# A nanobody against a Bacillus DUF5839 family protein

Target sequence: MTNEKNTITAFHCWRRNGELKVKPRPFKWHIPKRLRGQIQQGDIVLVESQDKKKPVLVIDVSREELEETGRYYKRVIKMLDQVDKRDEQPATSVRV

Starting nanobody (VHH): EVQLVESGGGLVQPGGSLRLSCAASGFTFDLRWMSWVRQAPGKGLEWVADIFGDGDFKYYVDSVKGRFTISRDNAKKSLYLQMNSLRAEDTAVYYCARARIGGGLRTEYDHRGQGTLVTVSS

Here is the predicted structure of the unmutated complex.
Amino acid sequence: MTNEKNTITAFHCWRRNGELKVKPRPFKWHIPKRLRGQIQQGDIVLVESQDKKKPVLVIDVSREELEETGRYYKRVIKMLDQVDKRDEQPATSVRV
Amino acid sequence: EVQLVESGGGLVQPGGSLRLSCAASGFTFDLRWMSWVRQAPGKGLEWVADIFGDGDFKYYVDSVKGRFTISRDNAKKSLYLQMNSLRAEDTAVYYCARARIGGGLRTEYDHRGQGTLVTVSS
Repeated sequence: MTNEKNTITAFHCWRRNGELKVKPRPFKWHIPKRLRGQIQQGDIVLVESQDKKKPVLVIDVSREELEETGRYYKRVIKMLDQVDKRDEQPATSVRV
Repeated sequence: EVQLVESGGGLVQPGGSLRLSCAASGFTFDLRWMSWVRQAPGKGLEWVADIFGDGDFKYYVDSVKGRFTISRDNAKKSLYLQMNSLRAEDTAVYYCARARIGGGLRTEYDHRGQGTLVTVSS
């Protein structure tokens, strides 16, 4: 069958004092069809959480056979910050 | 390749307003978290504001909340900072910066422009 990844595992995140903070408890969200193949580890995405929309830091992207598990996940809405794959030269990075 | 060019700085009296602009090129602007940071004379870099997505989340350092507004126009690949009710303490070189997450979830600014000087003085 298709190997299309349909699920993210992610941490809730927010900004505080100029730094990214996370709640290091993983949760899962469903990737809608229009976003498949566009999300990778390290991205920040907007998700449905209860009755609000929240940012999460993606730690893994995977395939789940949701009909077999019976699990239901709320969905990813859109990209907020995409990791630049071409930017793999960490020696030139400057910290604040 | 990646270029960020700030403009709009100048001399202004306390209580005045300025609008900073940043022209971005060489990357997919609308998919990146963008920031303003500043450096006051004799001080280190200070984070000022962040903007994610189409403006879905905006974050500000406490000292500028209610006075500064970050915004972006993704079609024009431009970032803005509207600064109202300026104070002498806002005097600094302001930089448009592209943010990323480094090791230990530390924020890194992997590119920034040359900066634009804002002087708030009587």

The site on this DUF5839 protein consists mostly of strands. It combines the target's charged Arg15, Lys78 and Asp81 with hydrophobic side chains such as Leu20, Ile44, Leu46, Pro55 and Leu80. The nanobody meets it with all three CDR loops and framework Trp47. Numbering is sequential along each chain and follows no antibody scheme.

All structures and binding effects described here are computed, not measured. Each round tests a substitution in the incumbent, the best design so far.

## Around the target's Arg15 and Asp81

Round 1 tries D50E in CDR2, where Asp50 forms a salt bridge with target Arg15. The result is a large predicted loss, and the variant cannot be placed reliably. Since glutamate keeps the charge, its extra length is the likely problem.

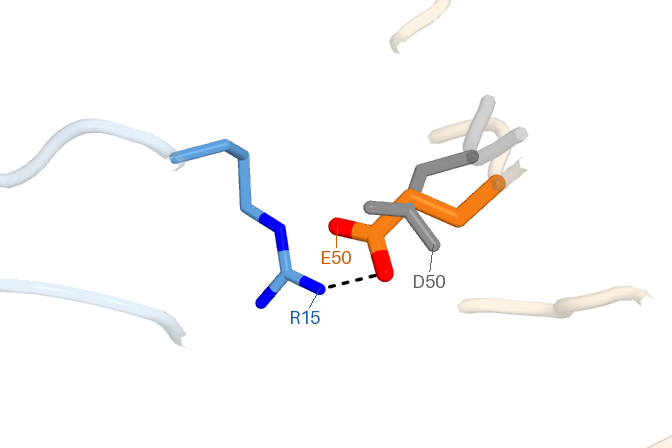
D50E beside target Arg15, with the old side chain in gray, the new one in orange and the target in blue. Throughout, dashed lines are the polar contacts of just the one model drawn; some don't hold up in repeat predictions, and the text doesn't count them.

Round 2 makes Y109E in CDR3, replacing a tyrosine that only grazes target Arg15. A predicted loss follows. Glu109 finds no lasting partner, the binder shifts, and its Leu31, Trp47 and Asp56 lose their packing against target Met79, Asn17 and Leu80, respectively. The tyrosine may help hold CDR3 in shape.

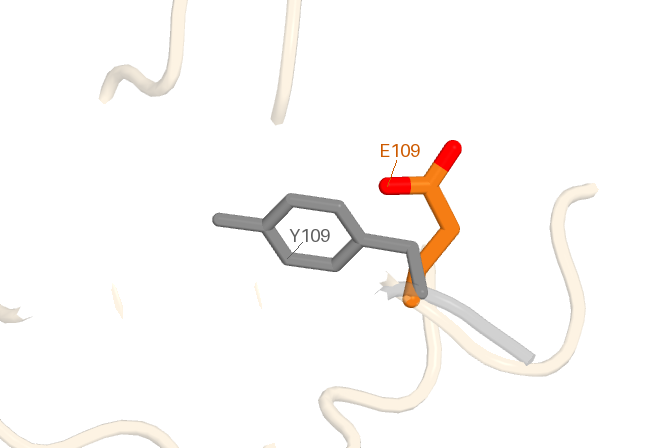
Y109E, with the old binder laid onto the new pose and no target residue near enough to draw.

In CDR1, Arg32 pairs with target Asp81 and hydrogen-bonds to the target backbone at Gln82. Round 3 tests R32N, which brings a large predicted loss. The binding mode becomes uncertain, plausibly because asparagine has neither arginine's charge nor its reach.

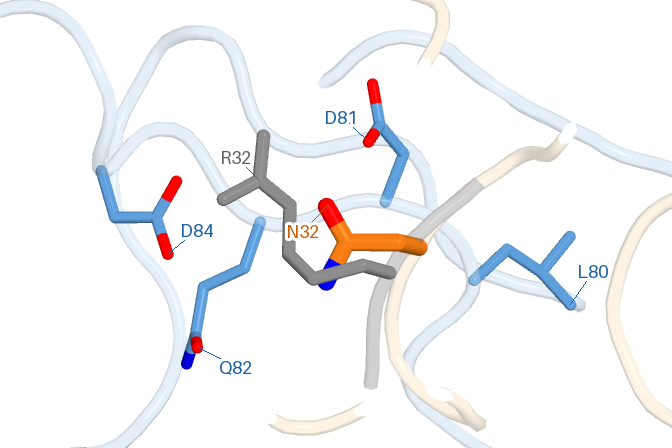
R32N with target Leu80, Asp81, Gln82 and Asp84.

Round 4, R106K, alters a CDR3 residue that just brushes target Glu19. Predicted binding is essentially unchanged, so the incumbent stays. Lysine touches Glu19 just as lightly, while binder Arg32 gains a salt bridge to target Asp84. Either basic residue seems to suit this peripheral position.

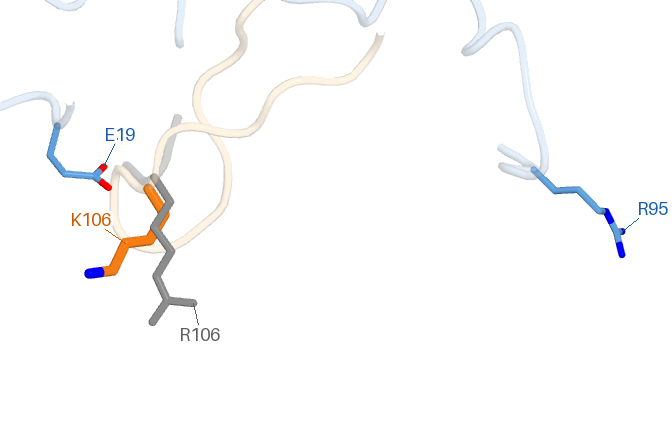
R106K with target Glu19 and Arg95.

## CDR contacts across the strands

Asp56 in CDR2 forms a salt bridge with target Lys78 and rests against target Leu80. Round 5 introduces D56L, with no clear predicted gain or loss, and it is not kept. Leucine makes no stable contact, but binder Trp33 and Phe52 now meet target Ile44, and Phe52 also reaches target Pro55. That packing may offset the missing salt bridge.

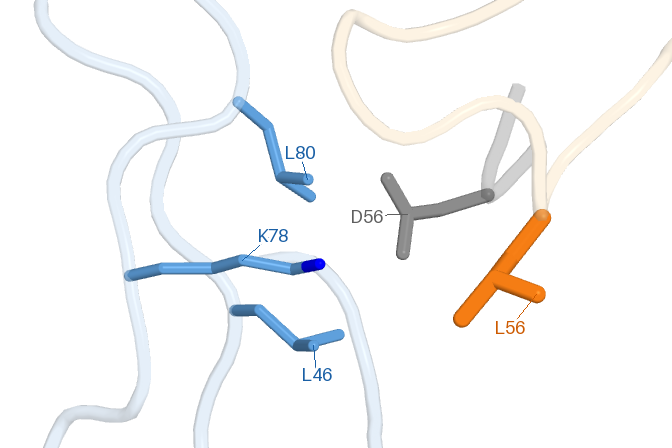
D56L with target Leu46, Lys78 and Leu80.

Round 6 tries T107W in CDR3, where threonine hydrogen-bonds with the target's Arg15, Glu19 and Gly18 backbone. The predicted loss is large. No dependable pose emerges, which suggests that an indole ring is too bulky for this polar niche.

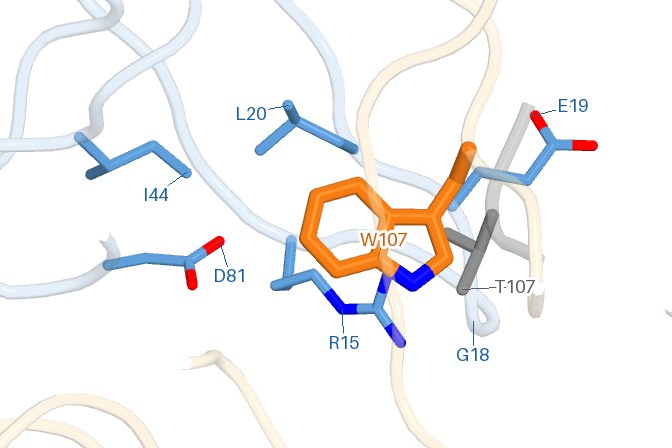
T107W with nearby target residues, including Arg15, Gly18, Glu19 and Leu20.

Binder Ile101, also in CDR3, lies against target Leu20 and Ile44. Round 7 makes I101K and produces a large predicted loss, leaving the binder's placement in doubt. Burying a charge against this hydrophobic patch is probably costly.

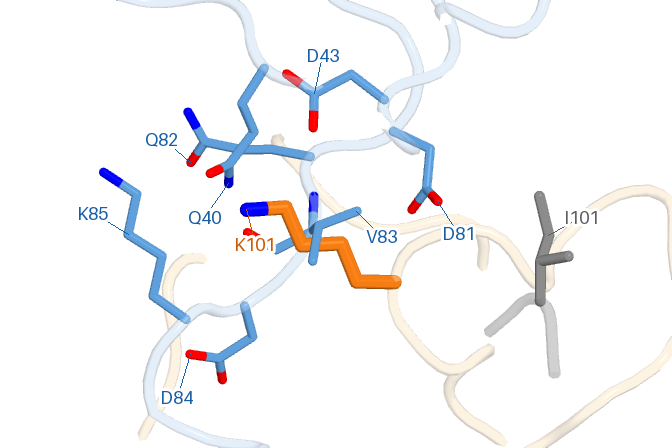
I101K laid onto the earlier pose, with target residues including Asp43, Asp81, Gln82 and Asp84.

Round 8 tests R32Y, replacing the binder arginine that engages target Asp81 and Gln82. It gives a large predicted loss and no well-defined complex. Tyrosine is bigger than asparagine but also neutral, so size apparently cannot stand in for the salt bridge.

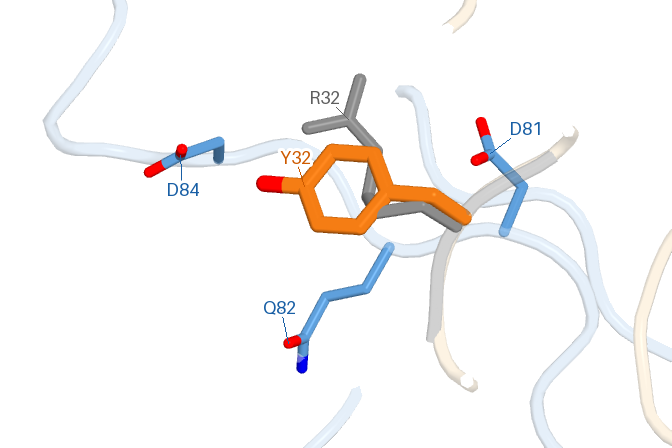
R32Y laid onto the earlier pose, with target Asp81, Gln82 and Asp84.

Round 9, F52L, changes a CDR2 ring that sits against target Arg15 and Asp81. Predicted binding holds level, and the incumbent remains. Leucine contacts target Pro55 and Leu80 instead. Binder Gly53 gains a backbone hydrogen bond to Leu80, and binder Trp33 and Asp54 add packing, but Asp56 lets go of target Lys78 and Leu80. These changes appear to cancel.

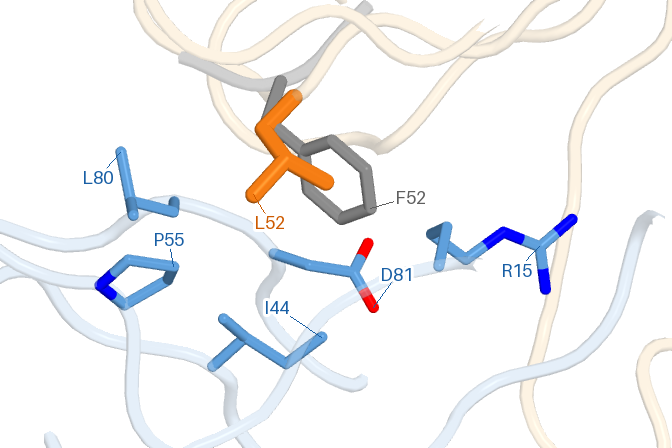
F52L with target Arg15, Ile44, Pro55, Leu80 and Asp81.

Phe57 in CDR2 covers target Leu46, Lys54, Pro55 and Leu80. With F57Q, round 10 yields a large predicted loss. The pose is unresolved, and a polar amide is probably a poor match for this largely nonpolar surface.

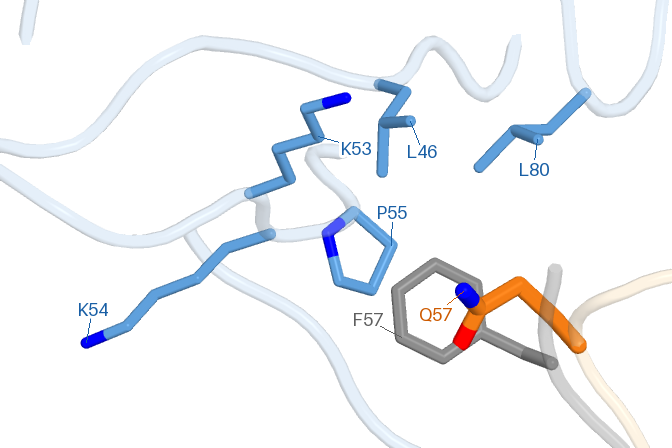
F57Q with target Leu46, Lys53, Lys54, Pro55 and Leu80.

Round 11 makes L31N in CDR1, where leucine touches target Met79 and Gln82 and shares a backbone hydrogen bond with the latter. This is a predicted loss. Asparagine keeps that bond and the Met79 contact but no longer packs against Gln82, which may account for the cost. Elsewhere, binder Gly53 gains a hydrogen bond to target Leu80, and Thr107 loses its bond to target Gly18.

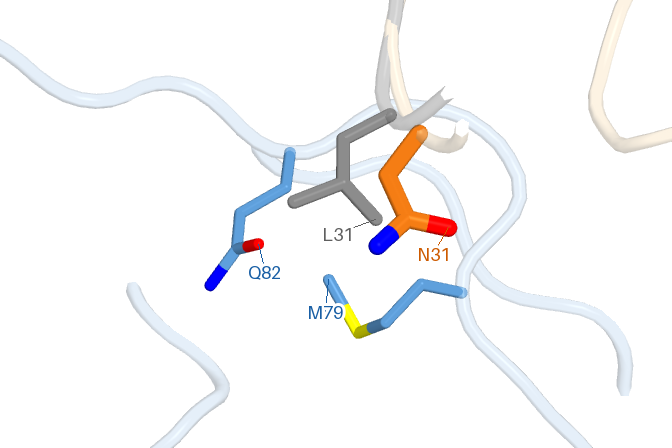
L31N with target Met79 and Gln82.

Round 12 tries T107V at the binder threonine bonded to target Arg15, Gly18 and Glu19. Again there is a predicted loss. Valine leans on Arg15 without those hydrogen bonds. Binder Trp47 and Tyr109 pick up contacts with Arg15 as Phe52 leaves it. Because valine closely matches threonine's shape, the hydroxyl probably matters.

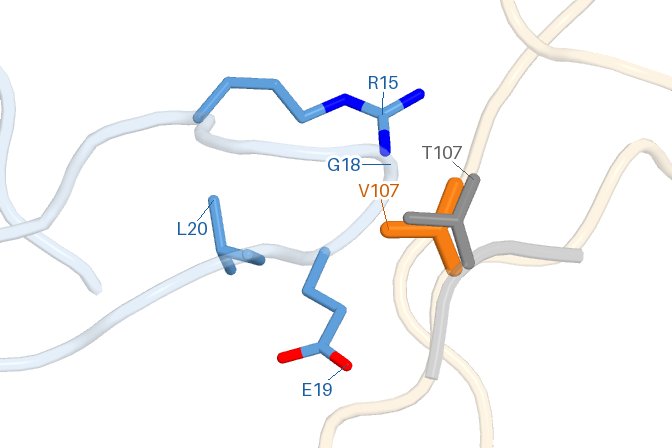
T107V with target Arg15, Gly18, Glu19 and Leu20.

## CDR2 and the Arg15 niche

Round 13 introduces K58I at a CDR2 lysine with no persistent target contact. It brings a predicted gain and becomes the incumbent, so later rounds carry Ile58. Isoleucine has no steady partner on the target either, and the contacts do not explain the result.

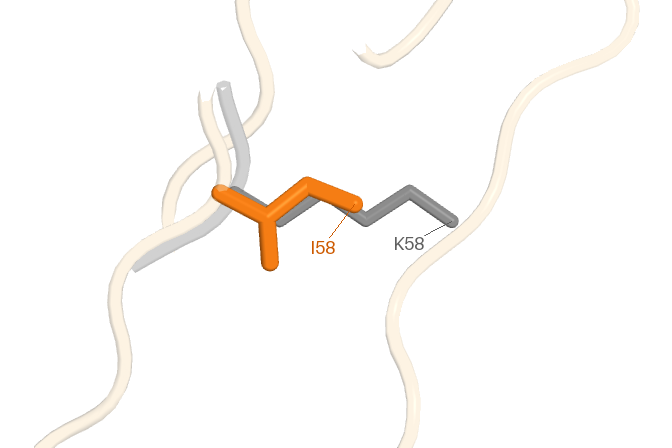
K58I, with no target residue near enough to draw.

Binder Asp54 forms a salt bridge with target Lys78, and round 14 lengthens it with D54E. A large predicted loss results, with no trustworthy pose. As at binder position 50, keeping the charge is not enough, perhaps because the longer chain misplaces the carboxylate or disturbs the loop.

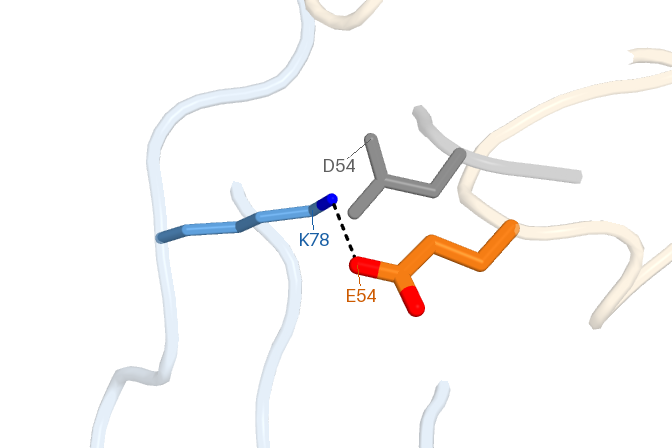
D54E with target Lys78.

Round 15 tests T107E. In the current incumbent, Thr107 both hydrogen-bonds to and packs against target Arg15. The substitution causes a large predicted loss, and the complex is poorly defined. Glutamate could in principle pair with arginine, but it may be too long for the niche or be repelled by target Glu19.

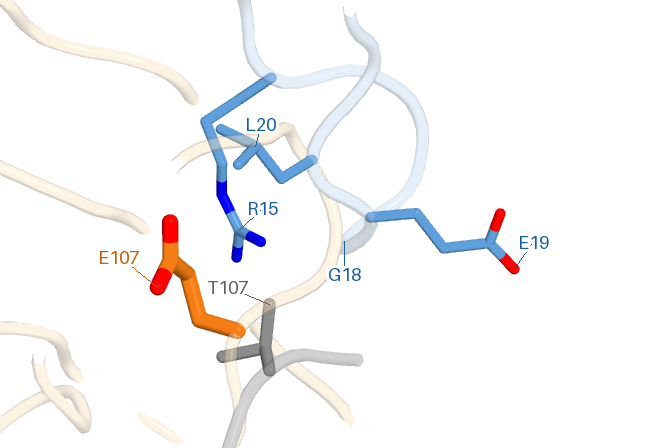
T107E laid onto the earlier pose, with target Arg15, Gly18, Glu19 and Leu20.

Round 16 repeats T107V, now alongside Ile58, at the same contact with target Arg15. The outcome is a predicted loss, as before. Valine packs against target Arg15 and Leu20, and the surrounding contacts rearrange as in round 12. The added packing does not seem to repay the lost hydrogen bond.

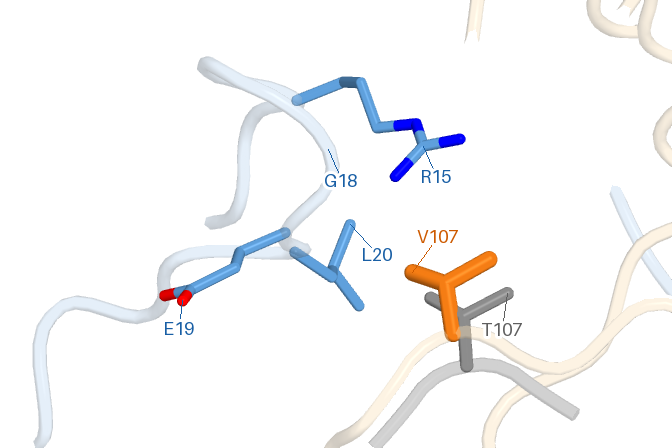
T107V with target Arg15, Gly18, Glu19 and Leu20.

Round 17 makes F57V, removing the binder ring that spans target Leu46, Lys54, Pro55 and Leu80. A predicted gain makes this the new incumbent. Valine touches only Pro55. Binder Asp56 trades its packing on Leu80 for target Leu46 and Lys78, and binder Trp47 gains contact with target Arg15 as Phe52 loses it. Taken with F57Q, this suggests that nonpolar character matters here, and that a smaller side chain lets its neighbours settle.

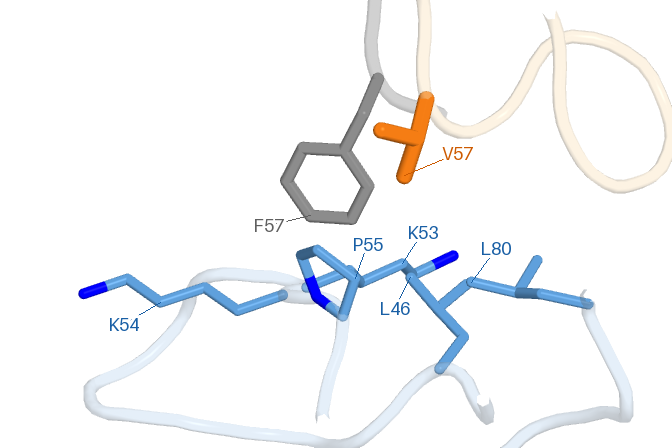
F57V with target Leu46, Lys53, Lys54, Pro55 and Leu80.

## CDR1 beside the target's Gln82

Round 18 tries R32H on the incumbent carrying Val57 and Ile58, whose Arg32 pairs with target Asp81. The predicted loss is large. Histidine hydrogen-bonds to the target's Gln82 backbone but forms no salt bridge, and binder Tyr59 loses contact with target Trp14. Histidine is mostly neutral, so, like asparagine and tyrosine, it points to a need for positive charge.

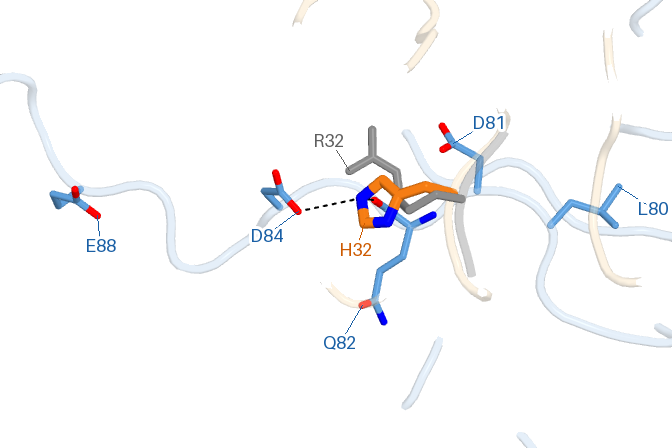
R32H with target Leu80, Asp81, Gln82, Asp84 and Glu88.

Round 19, L31F, enlarges the binder leucine that rests on target Met79 and Gln82. It ends in a predicted loss. Like asparagine, phenylalanine keeps Met79 and the backbone hydrogen bond but gives up packing against Gln82, suggesting that leucine's shape matters. Among other changes, binder Thr107 loses its hydrogen bond to target Arg15.

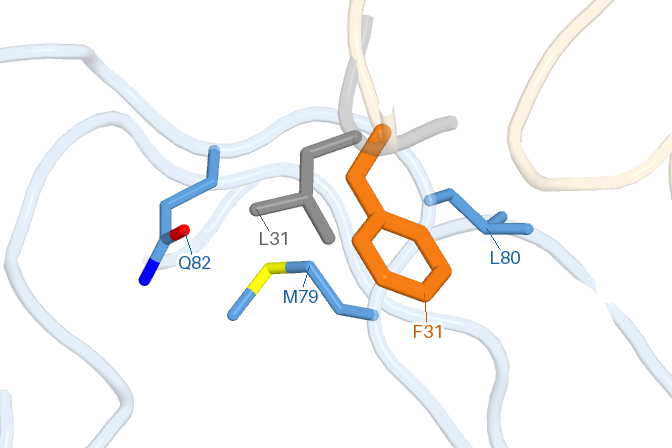
L31F with target Met79, Leu80 and Gln82.

## The whole interface

The best design carries K58I and F57V. It shows a large predicted gain over the start, and its interface is modelled with confidence.

Final sequence: EVQLVESGGGLVQPGGSLRLSCAASGFTFDLRWMSWVRQAPGKGLEWVADIFGDGDVIYYVDSVKGRFTISRDNAKKSLYLQMNSLRAEDTAVYYCARARIGGGLRTEYDHRGQGTLVTVSS

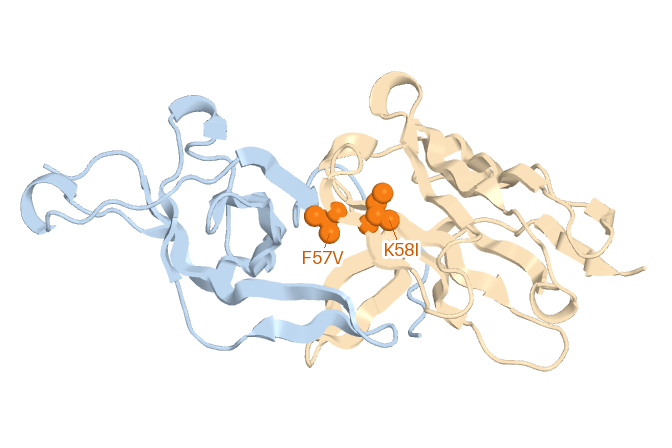
The final complex, with the target in pale blue, the binder in pale orange and the side chains changed by F57V and K58I as orange spheres.

The predictions favor a binder that meets the target's charges with closely fitted partners: Arg32 for target Asp81, Asp50 for target Arg15 and Asp54 for target Lys78. Around Arg15, they also favor the small, hydrogen-bonding Thr107. Binder Trp33, Trp47 and Tyr59 pack there too, although no round tests them.

For nonpolar contacts, the predictions favor aliphatic side chains: Leu31 against target Met79 and Gln82, Ile101 against target Leu20 and Ile44, and a compact Val57 against target Pro55. Isoleucine is preferred to lysine at binder position 58 despite having no steady contact, while positions 52, 56 and 106 tolerate the substitutions tried.

The changes to avoid, by these predictions, are lengthening the binder's aspartates at 50 and 54, removing the charge at 32, and putting polar or charged groups at 57 or 101. The same holds for enlarging Thr107 or removing its hydroxyl, making Leu31 polar or aromatic, and replacing Tyr109 with glutamate.